# Side-chain swaps in a minibinder for a transposase helix-turn-helix protein

The target was a transposase putative helix-turn-helix domain-containing protein from the Terrabacteria group.

Target sequence: MKKSFKYYIKGNREIVQKASRTLELCRILYNLCLEQRKFAWDNYHKSISCYDQIKELPSLKKFFPEFKQVPSQTLQEVVERVDKAFKNFFRRVERGKKPGYPRFKSFNRYDSFTLKQAGWKLVGKELQINKIGTFKLFLSRPIEGDIKTVTIRRTLSGRWYVTFSCDNVFSKPLPKTGKFIGN

Starting binder: MSLKEVKKKIKESKKKAKKYFKKYDSASSSSSGKYIESLFRKAVYYLAVYLLLRRIKKKMLSQ

This is the structural model for those sequences.
Amino acid sequence: MKKSFKYYIKGNREIVQKASRTLELCRILYNLCLEQRKFAWDNYHKSISCYDQIKELPSLKKFFPEFKQVPSQTLQEVVERVDKAFKNFFRRVERGKKPGYPRFKSFNRYDSFTLKQAGWKLVGKELQINKIGTFKLFLSRPIEGDIKTVTIRRTLSGRWYVTFSCDNVFSKPLPKTGKFIGN
Amino acid sequence: MSLKEVKKKIKESKKKAKKYFKKYDSASSSSSGKYIESLFRKAVYYLAVYLLLRRIKKKMLSQ
């Protein structure tokens, strides 16, 4: 069974500044990928795939070195969000509707970033995020199951939360040898 | 990123976008489809970078 667990987190000024900058870089990448897809479709009726945009990430980091400060899985997840938005757009077009293109994200419209299997470590009540730092985790209840994704979110009030998306919640134990896909 | 670096990268991305669009527009029928598609993707990539940097510059100048 899949379940999400949400907790309040705190970082010092430097960590909060790095996390905020990470959100802004993710927003910039989202809008870059959206622009690519919109232009290709509007002017040439050509689709650009999620795979192709992910393959351009090393070139992006070379051209904009600041993107090296963002975990690689986080950048990939940004591209996946763009892909999902366009898949929904084309689905509506196929059904005979006339939707507008997916919109560019303003600052307050991109308020979370995600890591999957790598780039984070949970040690007790400390959440370590690669390239950003260590947040204090206010563990109001135990985390159950196997953590698959970690999503860091900032609210409009400036508070920060983490959500752990977990598998195998309330499941019978599985053999650990040879079958474990862990962090 | 400084305003000076943003201006420099605007010029660089514009030049690269023009280069790849020119190659794409002039690609002969004897060129492979994969090669032609790669030219298109590079052209649109650098165009998107150019437009992004123009928006960043505009925001920097308005502050």

Every structure and outcome here came from computer prediction, and none was measured in the laboratory.

## Y45W/L53A

Let's begin on the binder's second helix with Y45W/L53A, whose predicted effect was strongly negative. Y45 had rested against the target's E56 and hydrogen-bonded to the backbone of its L60. Tryptophan reached further, touching target L32, Q36, E56 and L60, but lost that bond. Meanwhile, alanine at 53 gave up the leucine's contact with target F64. Either loss could have mattered, and the starting binder remained the current lead.

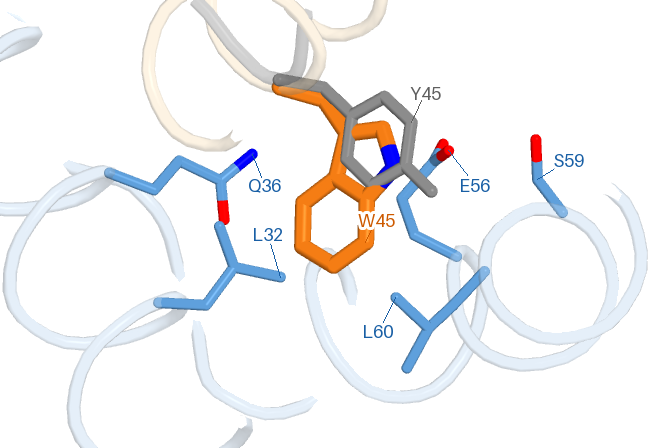
Y45W beside target L32, Q36, E56, S59 and L60, with the old side chain in gray, the new one in orange and the target's residues in blue. The close-ups each come from a single predicted structure, whose polar contacts are dashed; the text goes by what most predictions agree on, which may be fewer bonds.

## L47D/L52A

With L47D/L52A, the predicted effect was also negative by a wide margin. Aspartate at 47 still lay against the target's F39, but a carboxylate is a poor partner for an aromatic face. Alanine at 52 no longer reached target I28. Binder Y45 picked up contact with target L60, which apparently could not offset removing nonpolar surface at both positions.

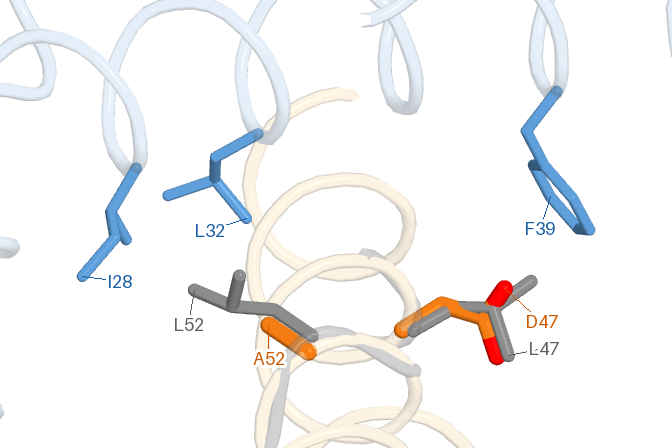
L47D and L52A with target I28, L32 and F39.

## L53I

Next came L53I alone, and it had a large negative effect on predicted binding. The leucine had leaned on the target's F64; with isoleucine, the binder could not be placed reliably at all. These side chains are equally large and similarly greasy, so shape is the likely issue. Isoleucine branches right beside the backbone, which may have spoiled the fit in this helix.

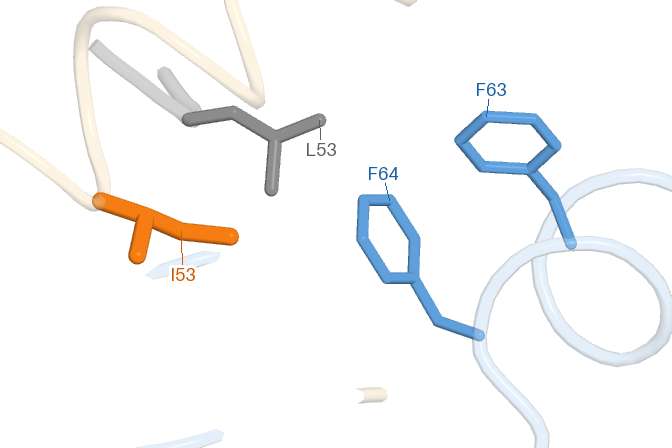
L53I laid onto the earlier design's pose, near target F63 and F64.

## V49A/L53I

Pairing the swaps V49A/L53I again gave a sharply negative predicted effect. Binder V49 had nestled among the target's L32, F63 and F64, a hydrophobic patch that alanine would fill less well. No dependable pose emerged. Since L53I had already done that by itself, we learned little about position 49.

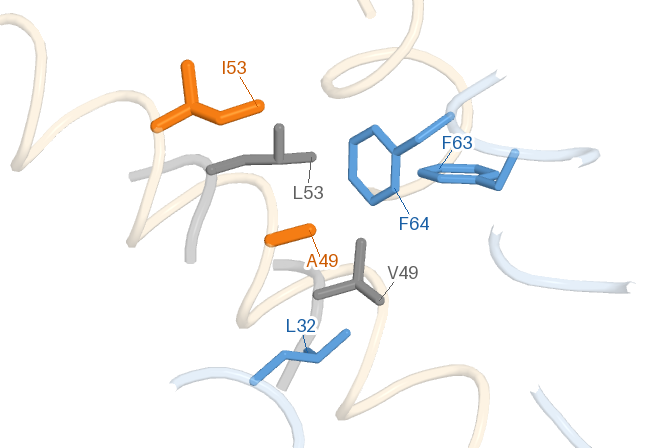
V49A and L53I laid onto the earlier design's pose, with target L32, F63 and F64.

## E12K

Over on the first helix, E12K had an essentially neutral predicted effect. Both glutamate and lysine lay against the target's F63. That contact probably used the carbon stem they share, making the charge at the tip unimportant. The swap was not kept.

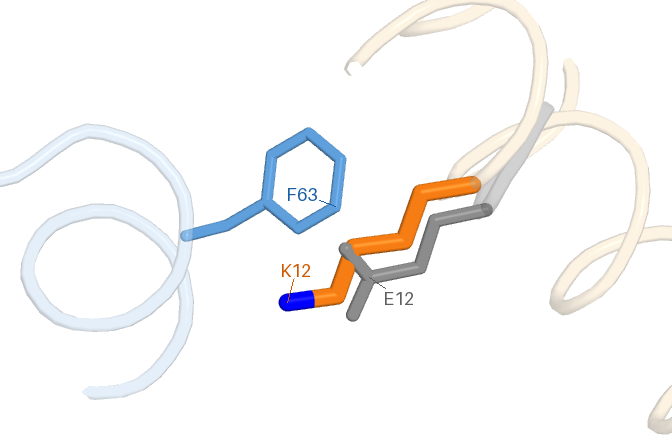
E12K next to target F63.

## L47V/L53S

For L47V/L53S, the predicted effect was heavily negative. The binder's two leucines had covered target F39 and F64, and their replacements left its placement uncertain. Valine is shorter, and serine is both small and polar. We cannot divide the blame, although every design that replaced L53 had now fared badly.

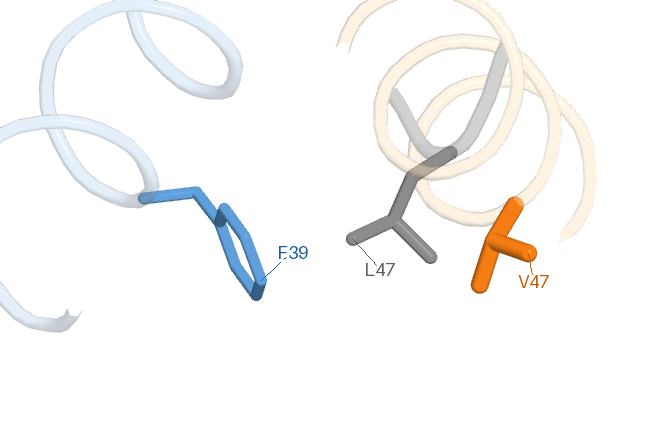
L47V laid onto the earlier design's pose, beside target F39.

## K9R/E12A

The predicted effect of K9R/E12A was negative. Binder K9 had touched target F63 and F64 and hydrogen-bonded to the F63 backbone. Arginine kept the ring contacts but traded that bond for a salt bridge to target E66, while A12 still touched F63. Elsewhere, binder M1 left target F64, and binder Y45 exchanged its packing against target E56 for L60. A new salt bridge, then, did not guarantee a better design.

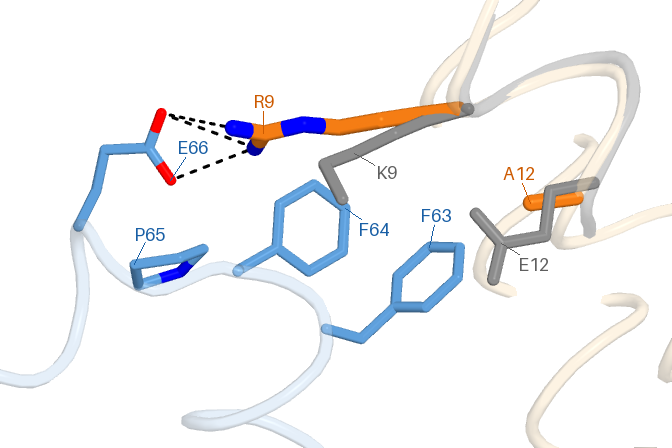
K9R and E12A with target F63, F64, P65 and E66.

## R41S/L47T

Back on the second helix, R41S/L47T had a positive predicted effect. R41 had formed a salt bridge with the target's D52. The much smaller serine gave that up, but hydrogen-bonded to target Q36 and sat against I48 and D52. Threonine at 47 preserved the contact with target F39. Binder F40 also gained target I48, while binder L52 lost I28.

Perhaps the smaller side chains let the helix settle closer, though neither swap was tried alone. This design became the current lead, and both swaps were carried forward.

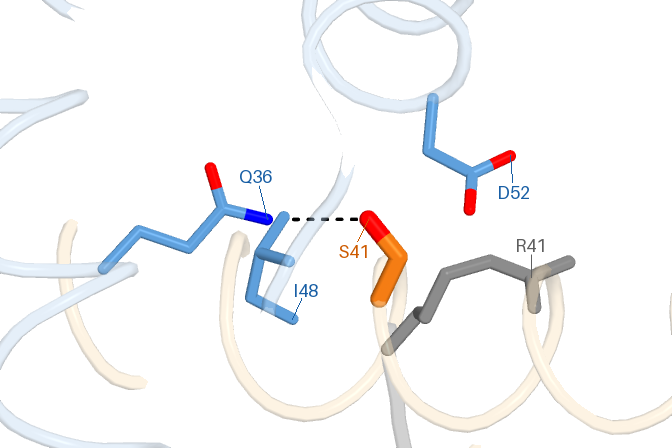
R41S with target Q36, I48 and D52.

## F40A/A48G

F40A/A48G produced a steeply negative predicted effect against that new lead. The binder's F40 had been surrounded by target A40, Y44, K46 and I48, and its A48 had faced target E35 and Q36. Afterwards, the complex had no trustworthy arrangement. Removing the ring plausibly left a gap, and glycine tends to loosen a helix, so both could have contributed.

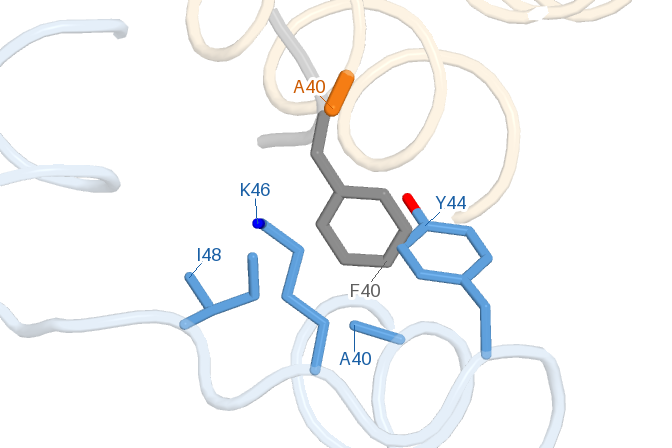
Binder F40A with target A40, Y44, K46 and I48.

## K34M

K34M left predicted binding about where it was. The lysine had no consistent partner on the target, and methionine only grazed target Y51. Position 34 seemed too peripheral for extra hydrophobicity to pay, and the current lead stayed as it was.

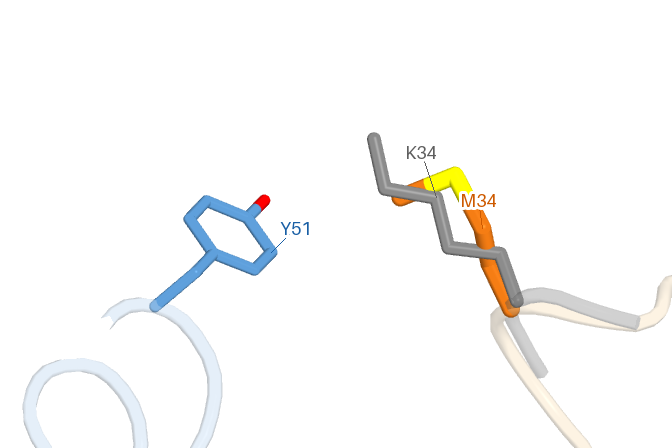
K34M near target Y51.

## L52P

A strongly negative predicted effect followed L52P. In the current lead, this leucine rested on the target's L32, and with proline no convincing pose was found. Proline lacks the backbone NH that a helix needs and cannot match leucine's reach. Losing that reach may be a problem shared with the earlier L52A design, here with helix distortion added.

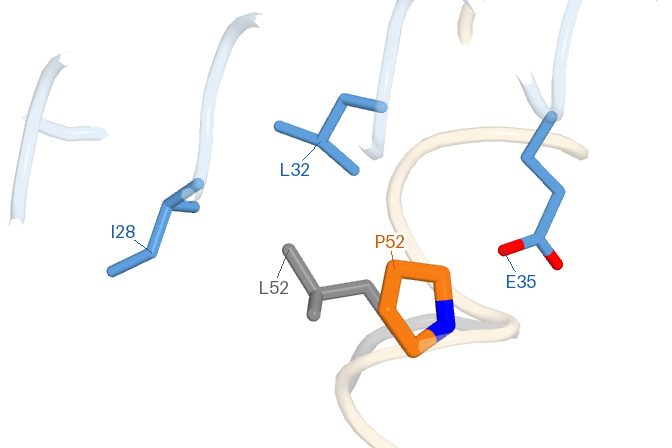
L52P with target I28, L32 and E35.

## K42V

For K42V, the predicted effect came out positive. Despite their opposite charges, the binder's lysine had only brushed the target's E56. Valine settled against E56, and a backbone hydrogen bond formed between them, while binder Y45 lost its own contact there. A compact side chain may have allowed a closer approach than a long, mobile one. Because this swap stood alone, we can give it the credit, and it joined the current lead.

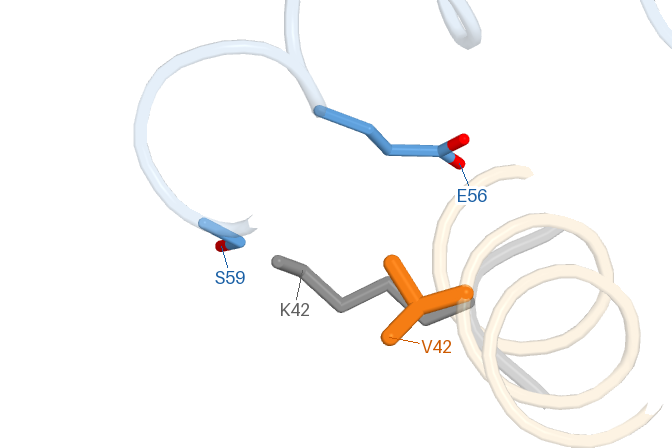
K42V beside target E56 and S59.

## K9W

Returning to the first helix, K9W was strongly negative in its predicted effect. Tryptophan touched the target's F64 but lost the lysine's contact and backbone hydrogen bond with F63. The disturbance spread: binder S41 lost its hydrogen bond to target Q36 and its contact with I48, and binder V42 lost its bond to target E56. The bulky ring may have nudged the whole binder out of position.

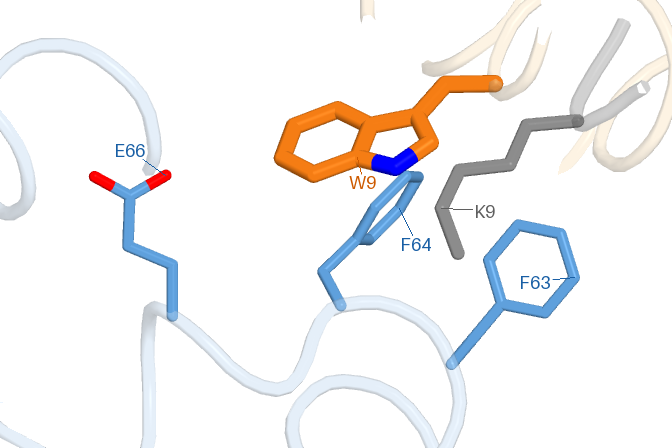
K9W with target F63, F64 and E66.

## F21I/S41H

F21I/S41H moved the prediction in the negative direction. Binder F21 had lain against target Y44, whereas isoleucine only skimmed F39 and Y44. Histidine at 41 kept target D52 but lost the serine's hydrogen bonds to Q36 and E56, along with its I48 contact. Binder V42 also let go of E56, and binder K16 of target F63.

There were gains, with binder Y24 and D25 reaching target Y44 and binder M1 reaching F64, but they seemed insufficient. The result fits a preference for something small at 41, although F21I prevents a firm conclusion.

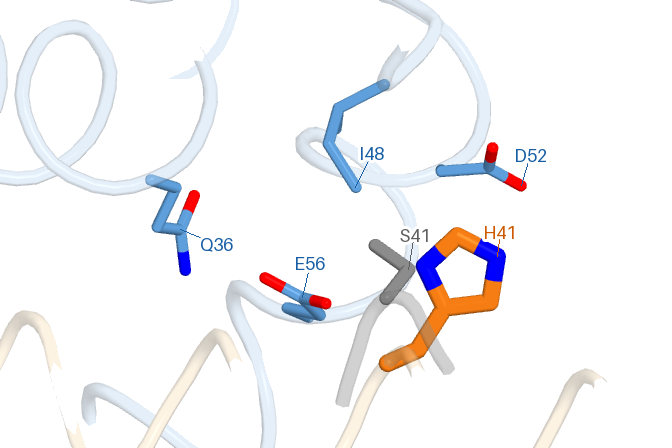
S41H with target Q36, I48, D52 and E56.

## A17T/F40Y

The pair A17T/F40Y had a positive predicted effect. Alanine at 17 had made no lasting contact, while threonine reached the target's Y44. Tyrosine at 40 stayed with target K46 but left A40, Y44 and I48 for D52, charged surroundings that may suit its hydroxyl.

The whole pose shifted as well. Binder K18 met target Y44, binder F21 and Y24 met target K46, and binder K9 released target F63 and F64 entirely. With so much rearrangement, neither swap could be singled out. Both entered the current lead.

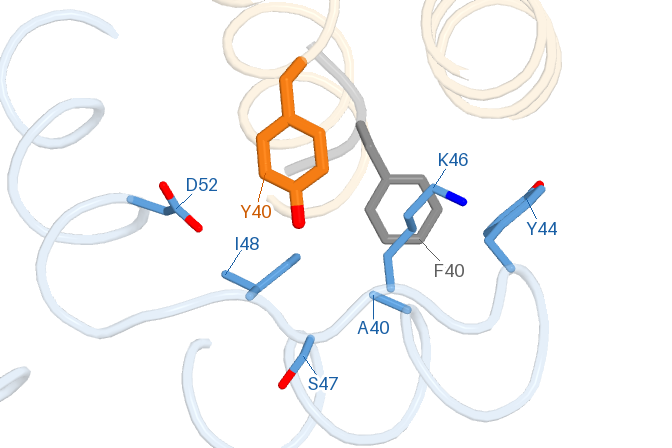
Binder F40Y with target A40, Y44, K46, S47, I48 and D52.

## L51Y/I56D

With L51Y/I56D, the predicted effect was deeply negative. Binder L51 had fitted against target E35, Q36 and F39, and binder I56 against target F64. The new design could not be docked with any certainty. Tyrosine may have crowded the first site, and aspartate would bring a charge to a nonpolar ring at the second. Neither was kept.

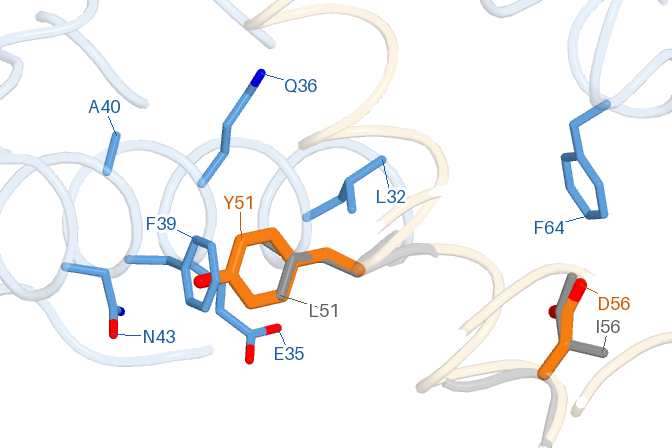
L51Y and I56D laid onto the earlier design's pose, with target residues including E35, Q36, F39 and F64.

## What this target wants from a binder

The best design overall combined A17T/F40Y/R41S/K42V/L47T. Its predicted binding was far better than the starting binder's, and its interface was modelled with confidence.

Final binder: MSLKEVKKKIKESKKKTKKYFKKYDSASSSSSGKYIESLYSVAVYYTAVYLLLRRIKKKMLSQ

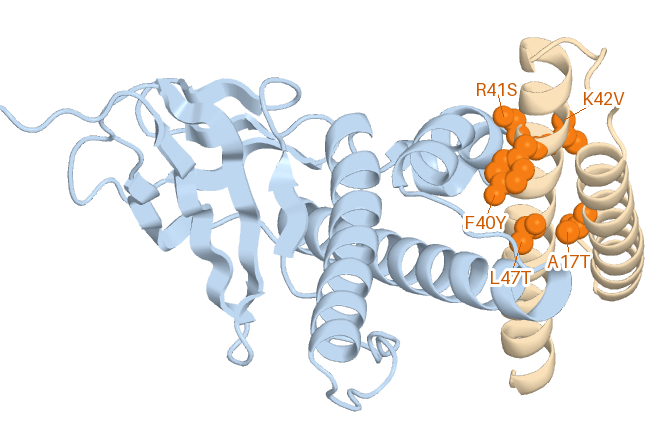
The whole final complex, with the target in pale blue, the binder in pale orange and the side chains that differ from the start as orange spheres.

So what did the predictions favor? First, they favored nonpolar side chains along the binder's second helix. V49, L52, L53 and I56 together covered the target's L32, F63 and F64, while L51, Y50 and the smaller T47 met target F39. Position 53 gave the clearest warning, since even isoleucine could not stand in for leucine.

Second, they favored compact residues at 41 and 42, flanked by aromatic ones. In the final pose, binder S41 hydrogen-bonded to target K55, with V44 against target I48, D52 and E56. Binder Y40 met target K46 and D52, and Y45 met E56 and S59. V42 no longer made a steady contact, so its benefit may have depended on the earlier pose.

Third, the favored design used its first helix, through T17, K18, F21 and Y24, to cover the target's Y44 and K46. Salt bridges joined binder D25, E37 and R55 to target K46, K55 and E35, respectively. Binder positions 12 and 34 appeared indifferent to the swaps tried there alone.

Finally, the predictions argued against proline at 52 and, in the earlier pose, tryptophan at 9. Less directly, because those swaps came in pairs, they discouraged glycine in the contact helix, aspartate against the target's phenylalanines, and trimming large interface side chains to alanine.